Student: The target is tubulin-specific chaperone A from Wallemia: MDYDRQLKIREGVVRRLTKELAMYKEEVEQGEVALSKISDSEDNAEWRRGYQGKLIDESKKLVLDTQQRLSSAEKQLNELRKD

The starting design is an antibody Fv: VH: QVQLVQSGAEVKKPGSSVKVSCKASGGTFRLYVLSWVRQAPGQGLEWMGWIRPVSGLTNYAQKFQGRVIITADESSNTAYMELNSLKSEDTAVYYCAKEGGKTDSLYSFLIEPYMEIWGQGTMVTVSS VL: DIVLTQTPLSLPVSLGDQASISCRSSQSLLNYFGYTALHWYLQKPGQSPKLLIYKVSDRASGVPDRFSGSGSGTDFTLKISRVEAEDLGVYFCSQNLYPGNGTFGAGTKLELK

In silico complex, binder last:
């Protein structure tokens, strides 16, 4: 695989992961806002908090996983450019 | 444009299992939320569960808990719904649908939780 | 589960009539983002359901303006100002107050007299 094609692939990975990281961070923020607005007076409040917590936990895991993947992808792009 | 194409019709015996596929194109499959909905002949619509392909996270309607398994394969852009211990009342058309409107954003799923993109449906007949 | 009750279950019409379909929810569908999570789908004979109206009154892409949705609280209405042959089929209201945990009404069949 020639240098230009490898460069485009690695740049594309970094760009995609950067976009996805921002999206997962927004999910965490919006999920926590949603959780904070669940009223204790609702009949199903405990269930709703549990469900919303499940969604928030997933989004937090995706933030951490994507941060790690992005760091690795940035390292791989930098290594290609050094050569 | 997002498209969902499902596997063909199946005839099954009571007590067996069925696995229906739903292949996605035209978007970023890993970012979808995909739901499964069924419709018995002459009946209304019944939500079964959903999956987030990126994580494999699922949520099932209580009625189907323990009988349904929803999975996704990012490499083939395909989701699957498996229904076990089939009974005659499971005879229905099974649909997959993308939630969160026409956008790929998981943020859109949290704000716009409606199904605009539907597969063509898969008829599953359970008979002795 | 949130129960959606549609009336009527069958609505015979002549082409050009105005049609009105009701959906009542067992509880408020106002969510934490400030919108009401009530949607309408049309299923034509032999086809998949198609989204018509989302968030009570917003028309989906390509839906003619003869379709309008209204309502608040627990009472919602879909109106068709002038029924056309392509409008025949079964109309479902749907709620998704908790994302991915939706339910459907039993349906209203719009059919010719």

How does it sit?

Tutor: It lies across the target's helices. All structures and binding outcomes here come from computation, not measurement. Numbering is sequential along each chain, with binder residues marked VH or VL and unmarked residues belonging to the target.

VH Arg30 forms a salt bridge with Glu20, and VH Arg52 with Glu27 and Glu58. VH Trp50 rests against Tyr51 and Leu55, while CDR-H3 covers Met23, Glu27, Gln30 and Leu55. VL Tyr32 meets Ala34 and Lys37, and VL Tyr98 meets Trp47 and Arg48.

Student: Is the candidate with VH N59K and S105P plus VL F33L a weaker or stronger partner?

Tutor: Much weaker, by prediction. VH Ser105 lies against Met23 at the start, while VH Asn59 and VL Phe33 only graze the target. The candidate has no reliable pose, though proline might distort CDR-H3 by restricting its backbone.

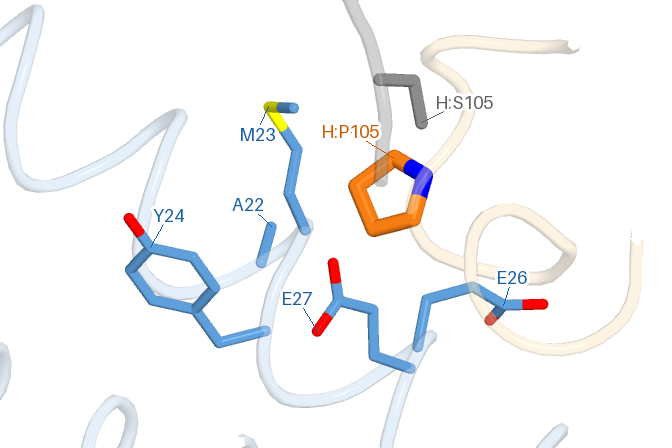
VH S105P laid onto the earlier pose, with the old side chain gray, the new one orange, and target residues including Met23 and Glu27 blue. Each close-up shows one of several predicted models, with close polar atoms joined by dashes; the text counts only contacts that most of the models share.

Student: Is VH Y107F with VL Y32R and F33L worse at binding than the starting design?

Tutor: Yes, it is predicted to be far worse. VH Tyr107, against Gln30, loses its hydroxyl, and VL Tyr32 becomes a cation where it meets Lys37. Repulsion is plausible, but there is no dependable pose to check.

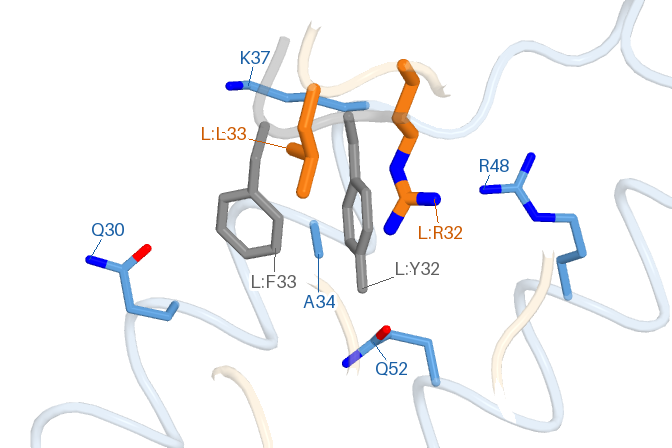
VL Y32R and F33L, with target Gln30, Ala34, Lys37 and Arg48.

Student: Do VL Y32F, Y98W, G100R and N101T give better affinity?

Tutor: No, much poorer predicted affinity. Both contacting VL tyrosines change, and a long arginine replaces glycine near Tyr51. Crowding may contribute, but the placement is too uncertain to show new contacts.

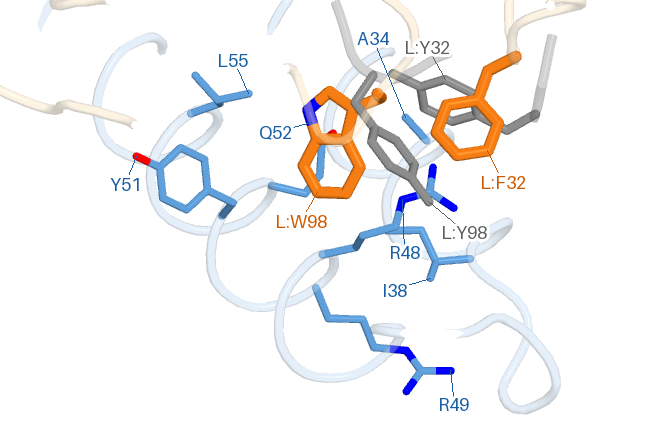
VL Y98W and Y32F, with target Ala34, Arg48 and Tyr51.

Student: Do VH R30K, V54L and Y107L with VL G100Y make a weaker or stronger partner?

Tutor: Far weaker, the model suggests. The substitutions alter the residues meeting Glu20, Leu62 and Gln30 and add a ring near Tyr51. No convincing pose emerges, so the cause stays open.

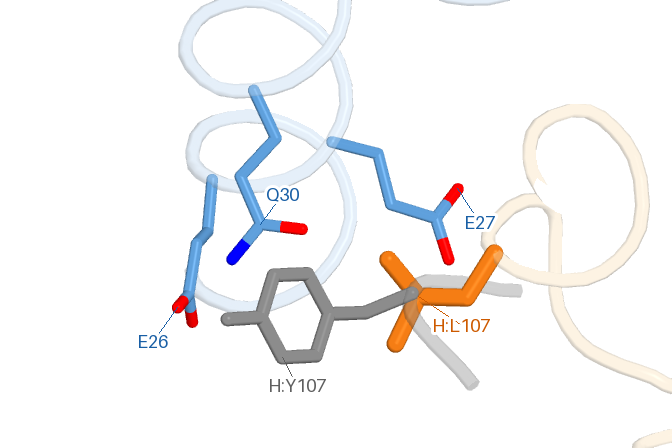
VH Y107L, with target Glu26, Glu27 and Gln30.

Student: Is the candidate with VH R30N, L31H, V54W and L110R worse at binding?

Tutor: Yes, far worse in the prediction. Asparagine cannot keep the salt bridge to Glu20, and arginine replaces a leucine that rests on Leu55. Charge may suit that hydrophobic spot poorly, although this candidate cannot be placed reliably.

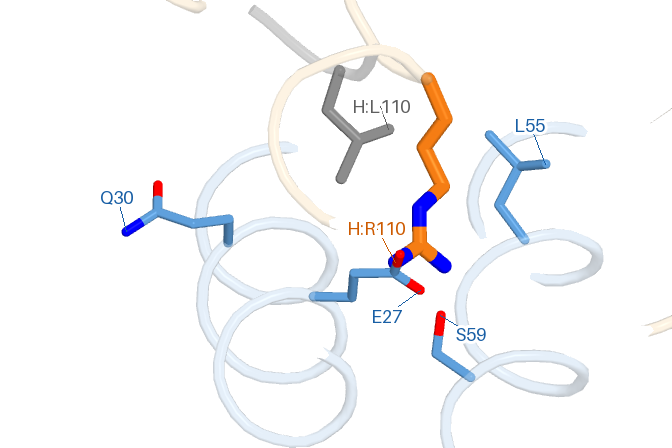
VH L110R laid onto the earlier pose, with target Glu27, Gln30 and Leu55.

Student: Do VH L57F, E99P and P113G give better affinity?

Tutor: Yes, better predicted affinity, and all three are carried forward. VH Phe57 keeps the leucine's contacts with Lys54 and Glu58 and adds Leu55, although VH Ser55 stops packing against Glu58. The broad ring may cover this helix better. The other substitutions make no lasting target contact but could reshape CDR-H3, so the credit cannot be assigned.

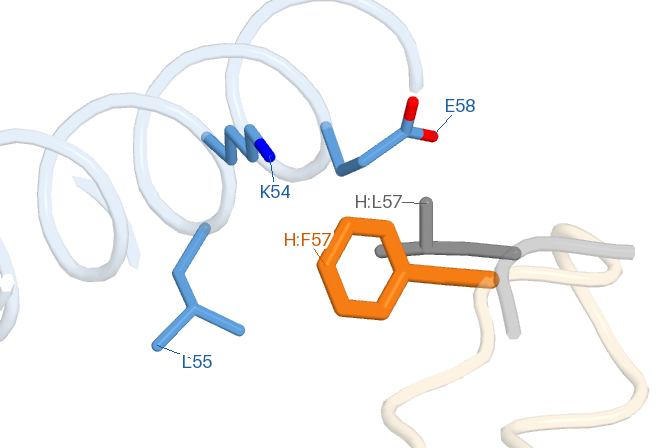
VH L57F, with target Lys54, Leu55 and Glu58.

Student: On that background, do VH R52I, L106N and Y107H with VL N101M make a weaker or stronger partner?

Tutor: Much weaker, as modelled. The pose shifts, and VH positions 52 and 106 both lose Glu27. In the best design so far, VH Tyr107 lies against Glu27, Gln30 and Gly31 and hydrogen-bonds to Gln52; histidine meets Met23 instead. Gains such as VL Met101 against Trp47 and Tyr51 apparently cannot compensate.

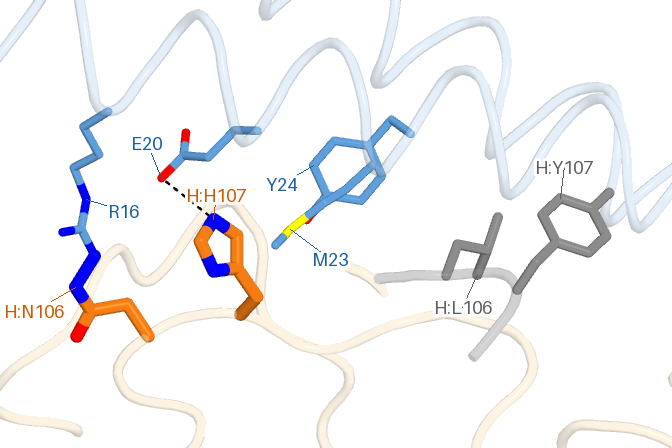
VH Y107H and L106N, with the old binder laid onto the new pose and target Glu20, Met23 and Tyr24.

Student: Is VH Y114G, M115Y and E116M with VL G102M worse at binding than the best design so far?

Tutor: No, it is predicted to be better, and all four are kept. None of these positions touches the target steadily, before or after. Elsewhere, VH Leu106 gains a backbone hydrogen bond to Glu27 and VL Pro99 settles against Tyr51, suggesting an indirect effect on how the loops sit.

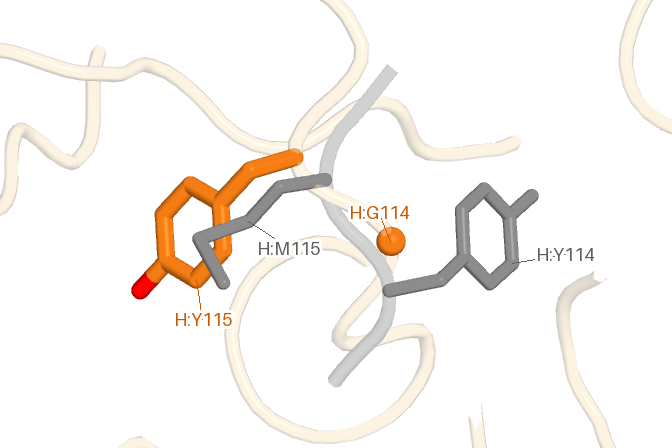
VH Y114G and M115Y, with no target residue close enough to draw.

Student: Do VH L31T, F57S, S105T and L110Y improve on that design's affinity?

Tutor: No, the computed affinity is poorer. VH Thr31 packs against Glu20 and Met23, and VH Thr105 gains packing and a hydrogen bond to Gln30. However, VH Ser57 trades the ring's broad contact for a hydrogen bond to Glu58, and VH Tyr110 loses a faint touch on Leu55. Covering the Leu55 region may matter more than adding polar bonds.

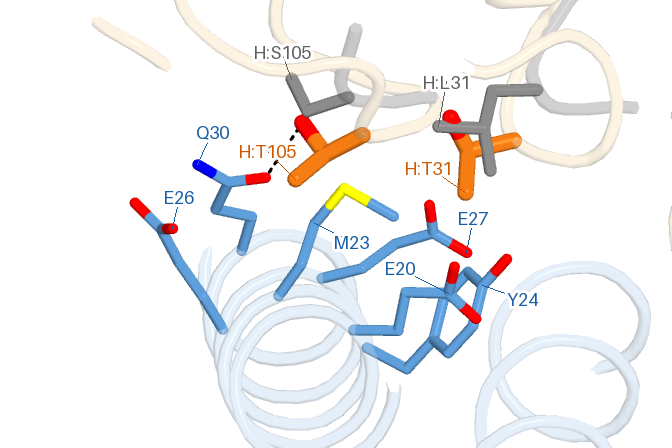
VH S105T and L31T, with target Glu20, Met23, Glu27 and Gln30.

Student: Is the candidate with VH W50L, L106I and Y107L a weaker or stronger partner?

Tutor: Far weaker, according to the prediction. VH Leu50 loses the tryptophan's contact with Leu55, although VH Ile106 now reaches that residue. VH Leu107 keeps Glu27 and Gln30 and adds Glu26, but loses Gly31 and the hydrogen bond to Gln52. The aromatic side chains probably offer reach that leucine lacks.

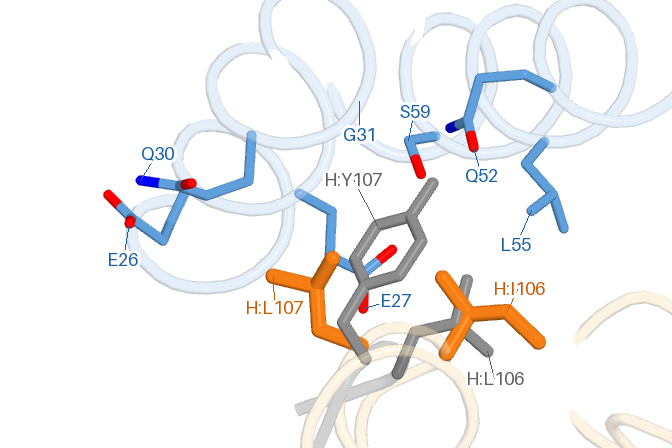
VH Y107L and L106I, with target Glu27, Gln30, Gln52 and Leu55.

Student: Is VH R30Y and L106I with VL N101P worse at binding?

Tutor: Yes, it is expected to be worse. VH Tyr30 replaces the Glu20 salt bridge with hydrogen bonds to Arg16 and Glu20, and VH Ile106 keeps Glu27 while adding Leu55. VL Pro101 loses slight contacts with Trp47 and Tyr51, and VL Tyr32, Phe33 and Tyr98 each give up an interaction. The cost may lie in the lost charge pair or the loosened VL loops.

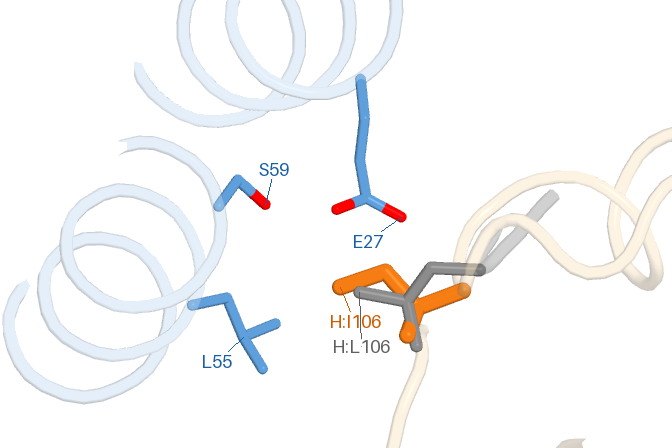
VH L106I, with target Glu27, Leu55 and Ser59.

Student: Do VH R30E, F57R and L106H with VL N101I give better affinity?

Tutor: No, far poorer modelled affinity. VH Glu30 puts a negative charge beside Glu20, probably turning attraction into repulsion. VH Arg57 keeps Glu58 but loses Lys54 and Leu55, and VH His106 leaves Glu27. VL Ile101 fits more closely against Trp47 and Tyr51, seemingly too small a gain.

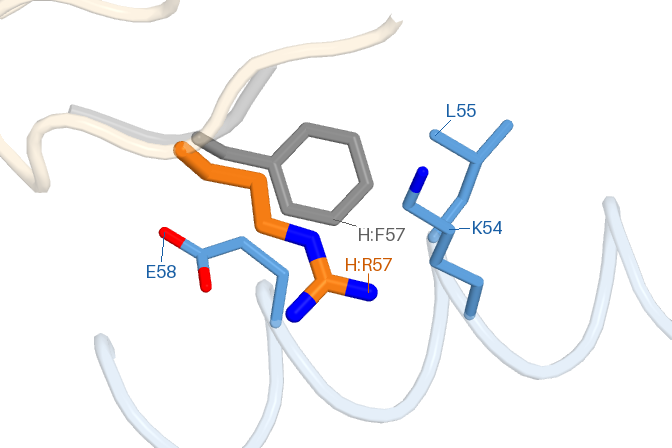
VH F57R, with target Lys54, Leu55 and Glu58.

Student: Do VH R30H, R52K and S55Y with VL Y32D make a weaker or stronger partner?

Tutor: Much weaker, the model indicates. In a shifted pose, VH His30 loses Glu20, VH Lys52 pairs with Glu58 instead of Glu27, and VH Tyr55 exchanges Leu62 for Glu58 and Lys61. In the best design so far, VL Tyr32 packs against Lys37, Ile38 and Arg48 and hydrogen-bonds to Lys37, Glu42 and Arg48. Aspartate offers only a salt bridge to Arg48, probably a poor exchange.

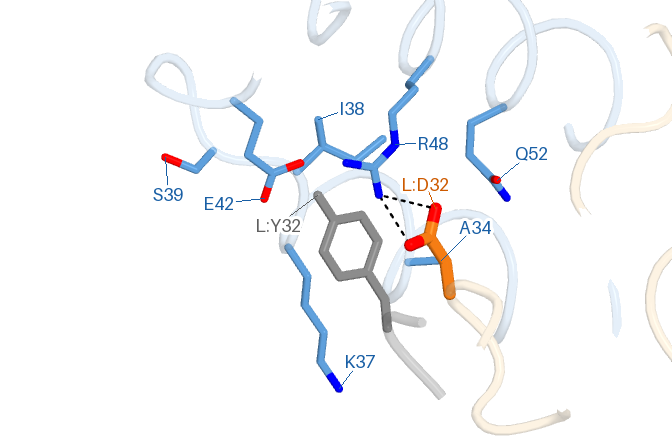
VL Y32D, with target Lys37, Ile38, Glu42 and Arg48.

Student: Is VH R52K and L110W with VL Y32E worse at binding?

Tutor: Yes, far worse by prediction. VH Lys52 keeps the Glu27 salt bridge here, and VH Trp110 meets Ala34 instead of brushing Leu55. VL Glu32 retains Lys37 and pairs with Arg48, but loses Ile38 and sits near the like charge of Glu42. This patch of mixed charges may prefer a neutral ring that can hydrogen-bond.

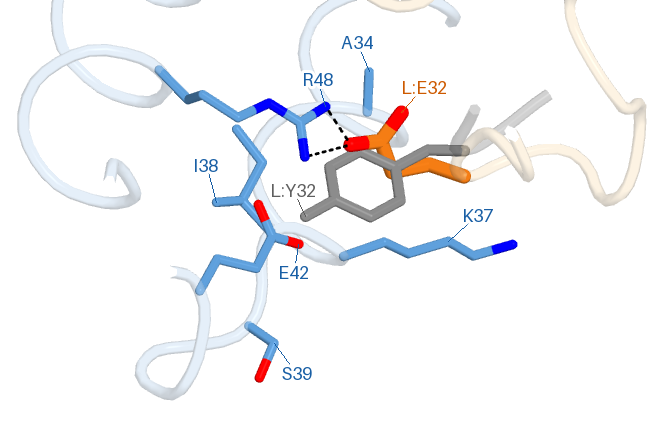
VL Y32E, with target Ala34, Lys37, Glu42 and Arg48.

Student: Does VH R52W with VL F33W and P99M give better affinity?

Tutor: No, much poorer computed affinity. VH Trp52 lies against Tyr24, Glu27 and Leu62 but cannot form the salt bridge. VL Trp33 keeps Ala34 and adds a hydrogen bond to Gln30, while VL Met99 adds Gln52 but loses the backbone hydrogen bond to Tyr51. VH Trp50, Ser55 and Leu106 also lose packing, so the extra bulk may displace its neighbours.

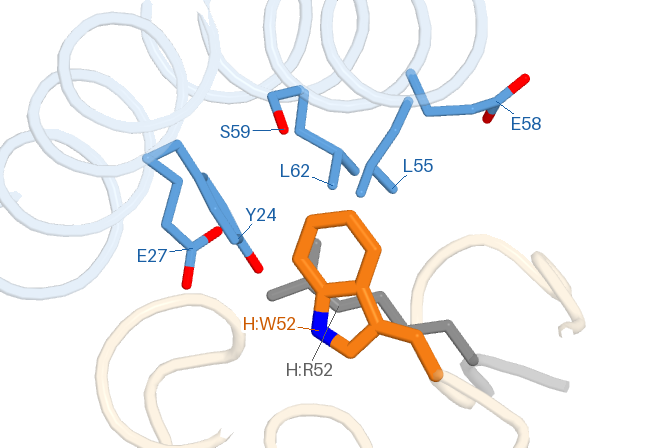
VH R52W, with target Tyr24, Glu27 and Leu62.

Student: Which design is best overall?

Tutor: The one with VH L57F, E99P, P113G, Y114G, M115Y and E116M plus VL G102M. It is predicted to bind far better than the start, with a confidently modelled interface.

Its sequence is: VH: QVQLVQSGAEVKKPGSSVKVSCKASGGTFRLYVLSWVRQAPGQGLEWMGWIRPVSGFTNYAQKFQGRVIITADESSNTAYMELNSLKSEDTAVYYCAKPGGKTDSLYSFLIEGGYMIWGQGTMVTVSS VL: DIVLTQTPLSLPVSLGDQASISCRSSQSLLNYFGYTALHWYLQKPGQSPKLLIYKVSDRASGVPDRFSGSGSGTDFTLKISRVEAEDLGVYFCSQNLYPGNMTFGAGTKLELK

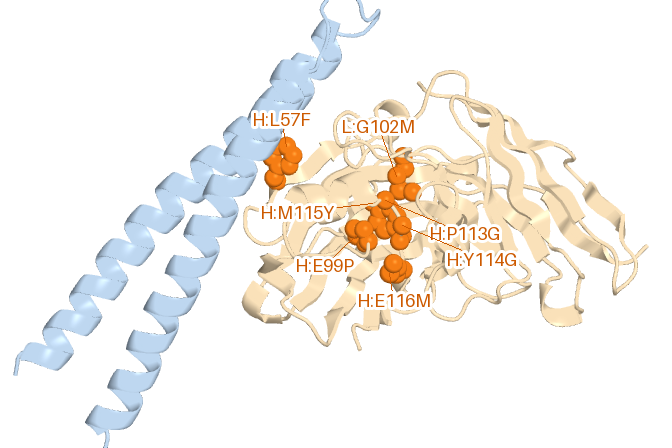
The final complex, with the target pale blue, the binder pale orange and side chains that differ from the start as orange spheres.

Student: What does this target want from a binder?

Tutor: No substitution is tested alone, so each preference is an inference. The predictions favor arginines at VH 30 and 52, facing Glu20 and Glu27. They favor hydrophobic cover over Leu55 from VH Trp50, VH Phe57 and VL Pro99, with VH Leu106 against Glu27. Tyrosines that both pack and hydrogen-bond suit three sites: VH 107 by Gln30 and Gln52, VL 32 by Lys37, Glu42 and Arg48, and VL 98 by Asn44 and Trp47. Positions away from the target also deserve attention, since most retained substitutions lie in CDR-H3 or CDR-L3 and make no steady contact.

The predictions disfavor acidic residues at VH 30 or VL 32, polar replacements for VH Phe57 or Leu106, and giving up aromatic contacts or salt bridges for extra contacts elsewhere.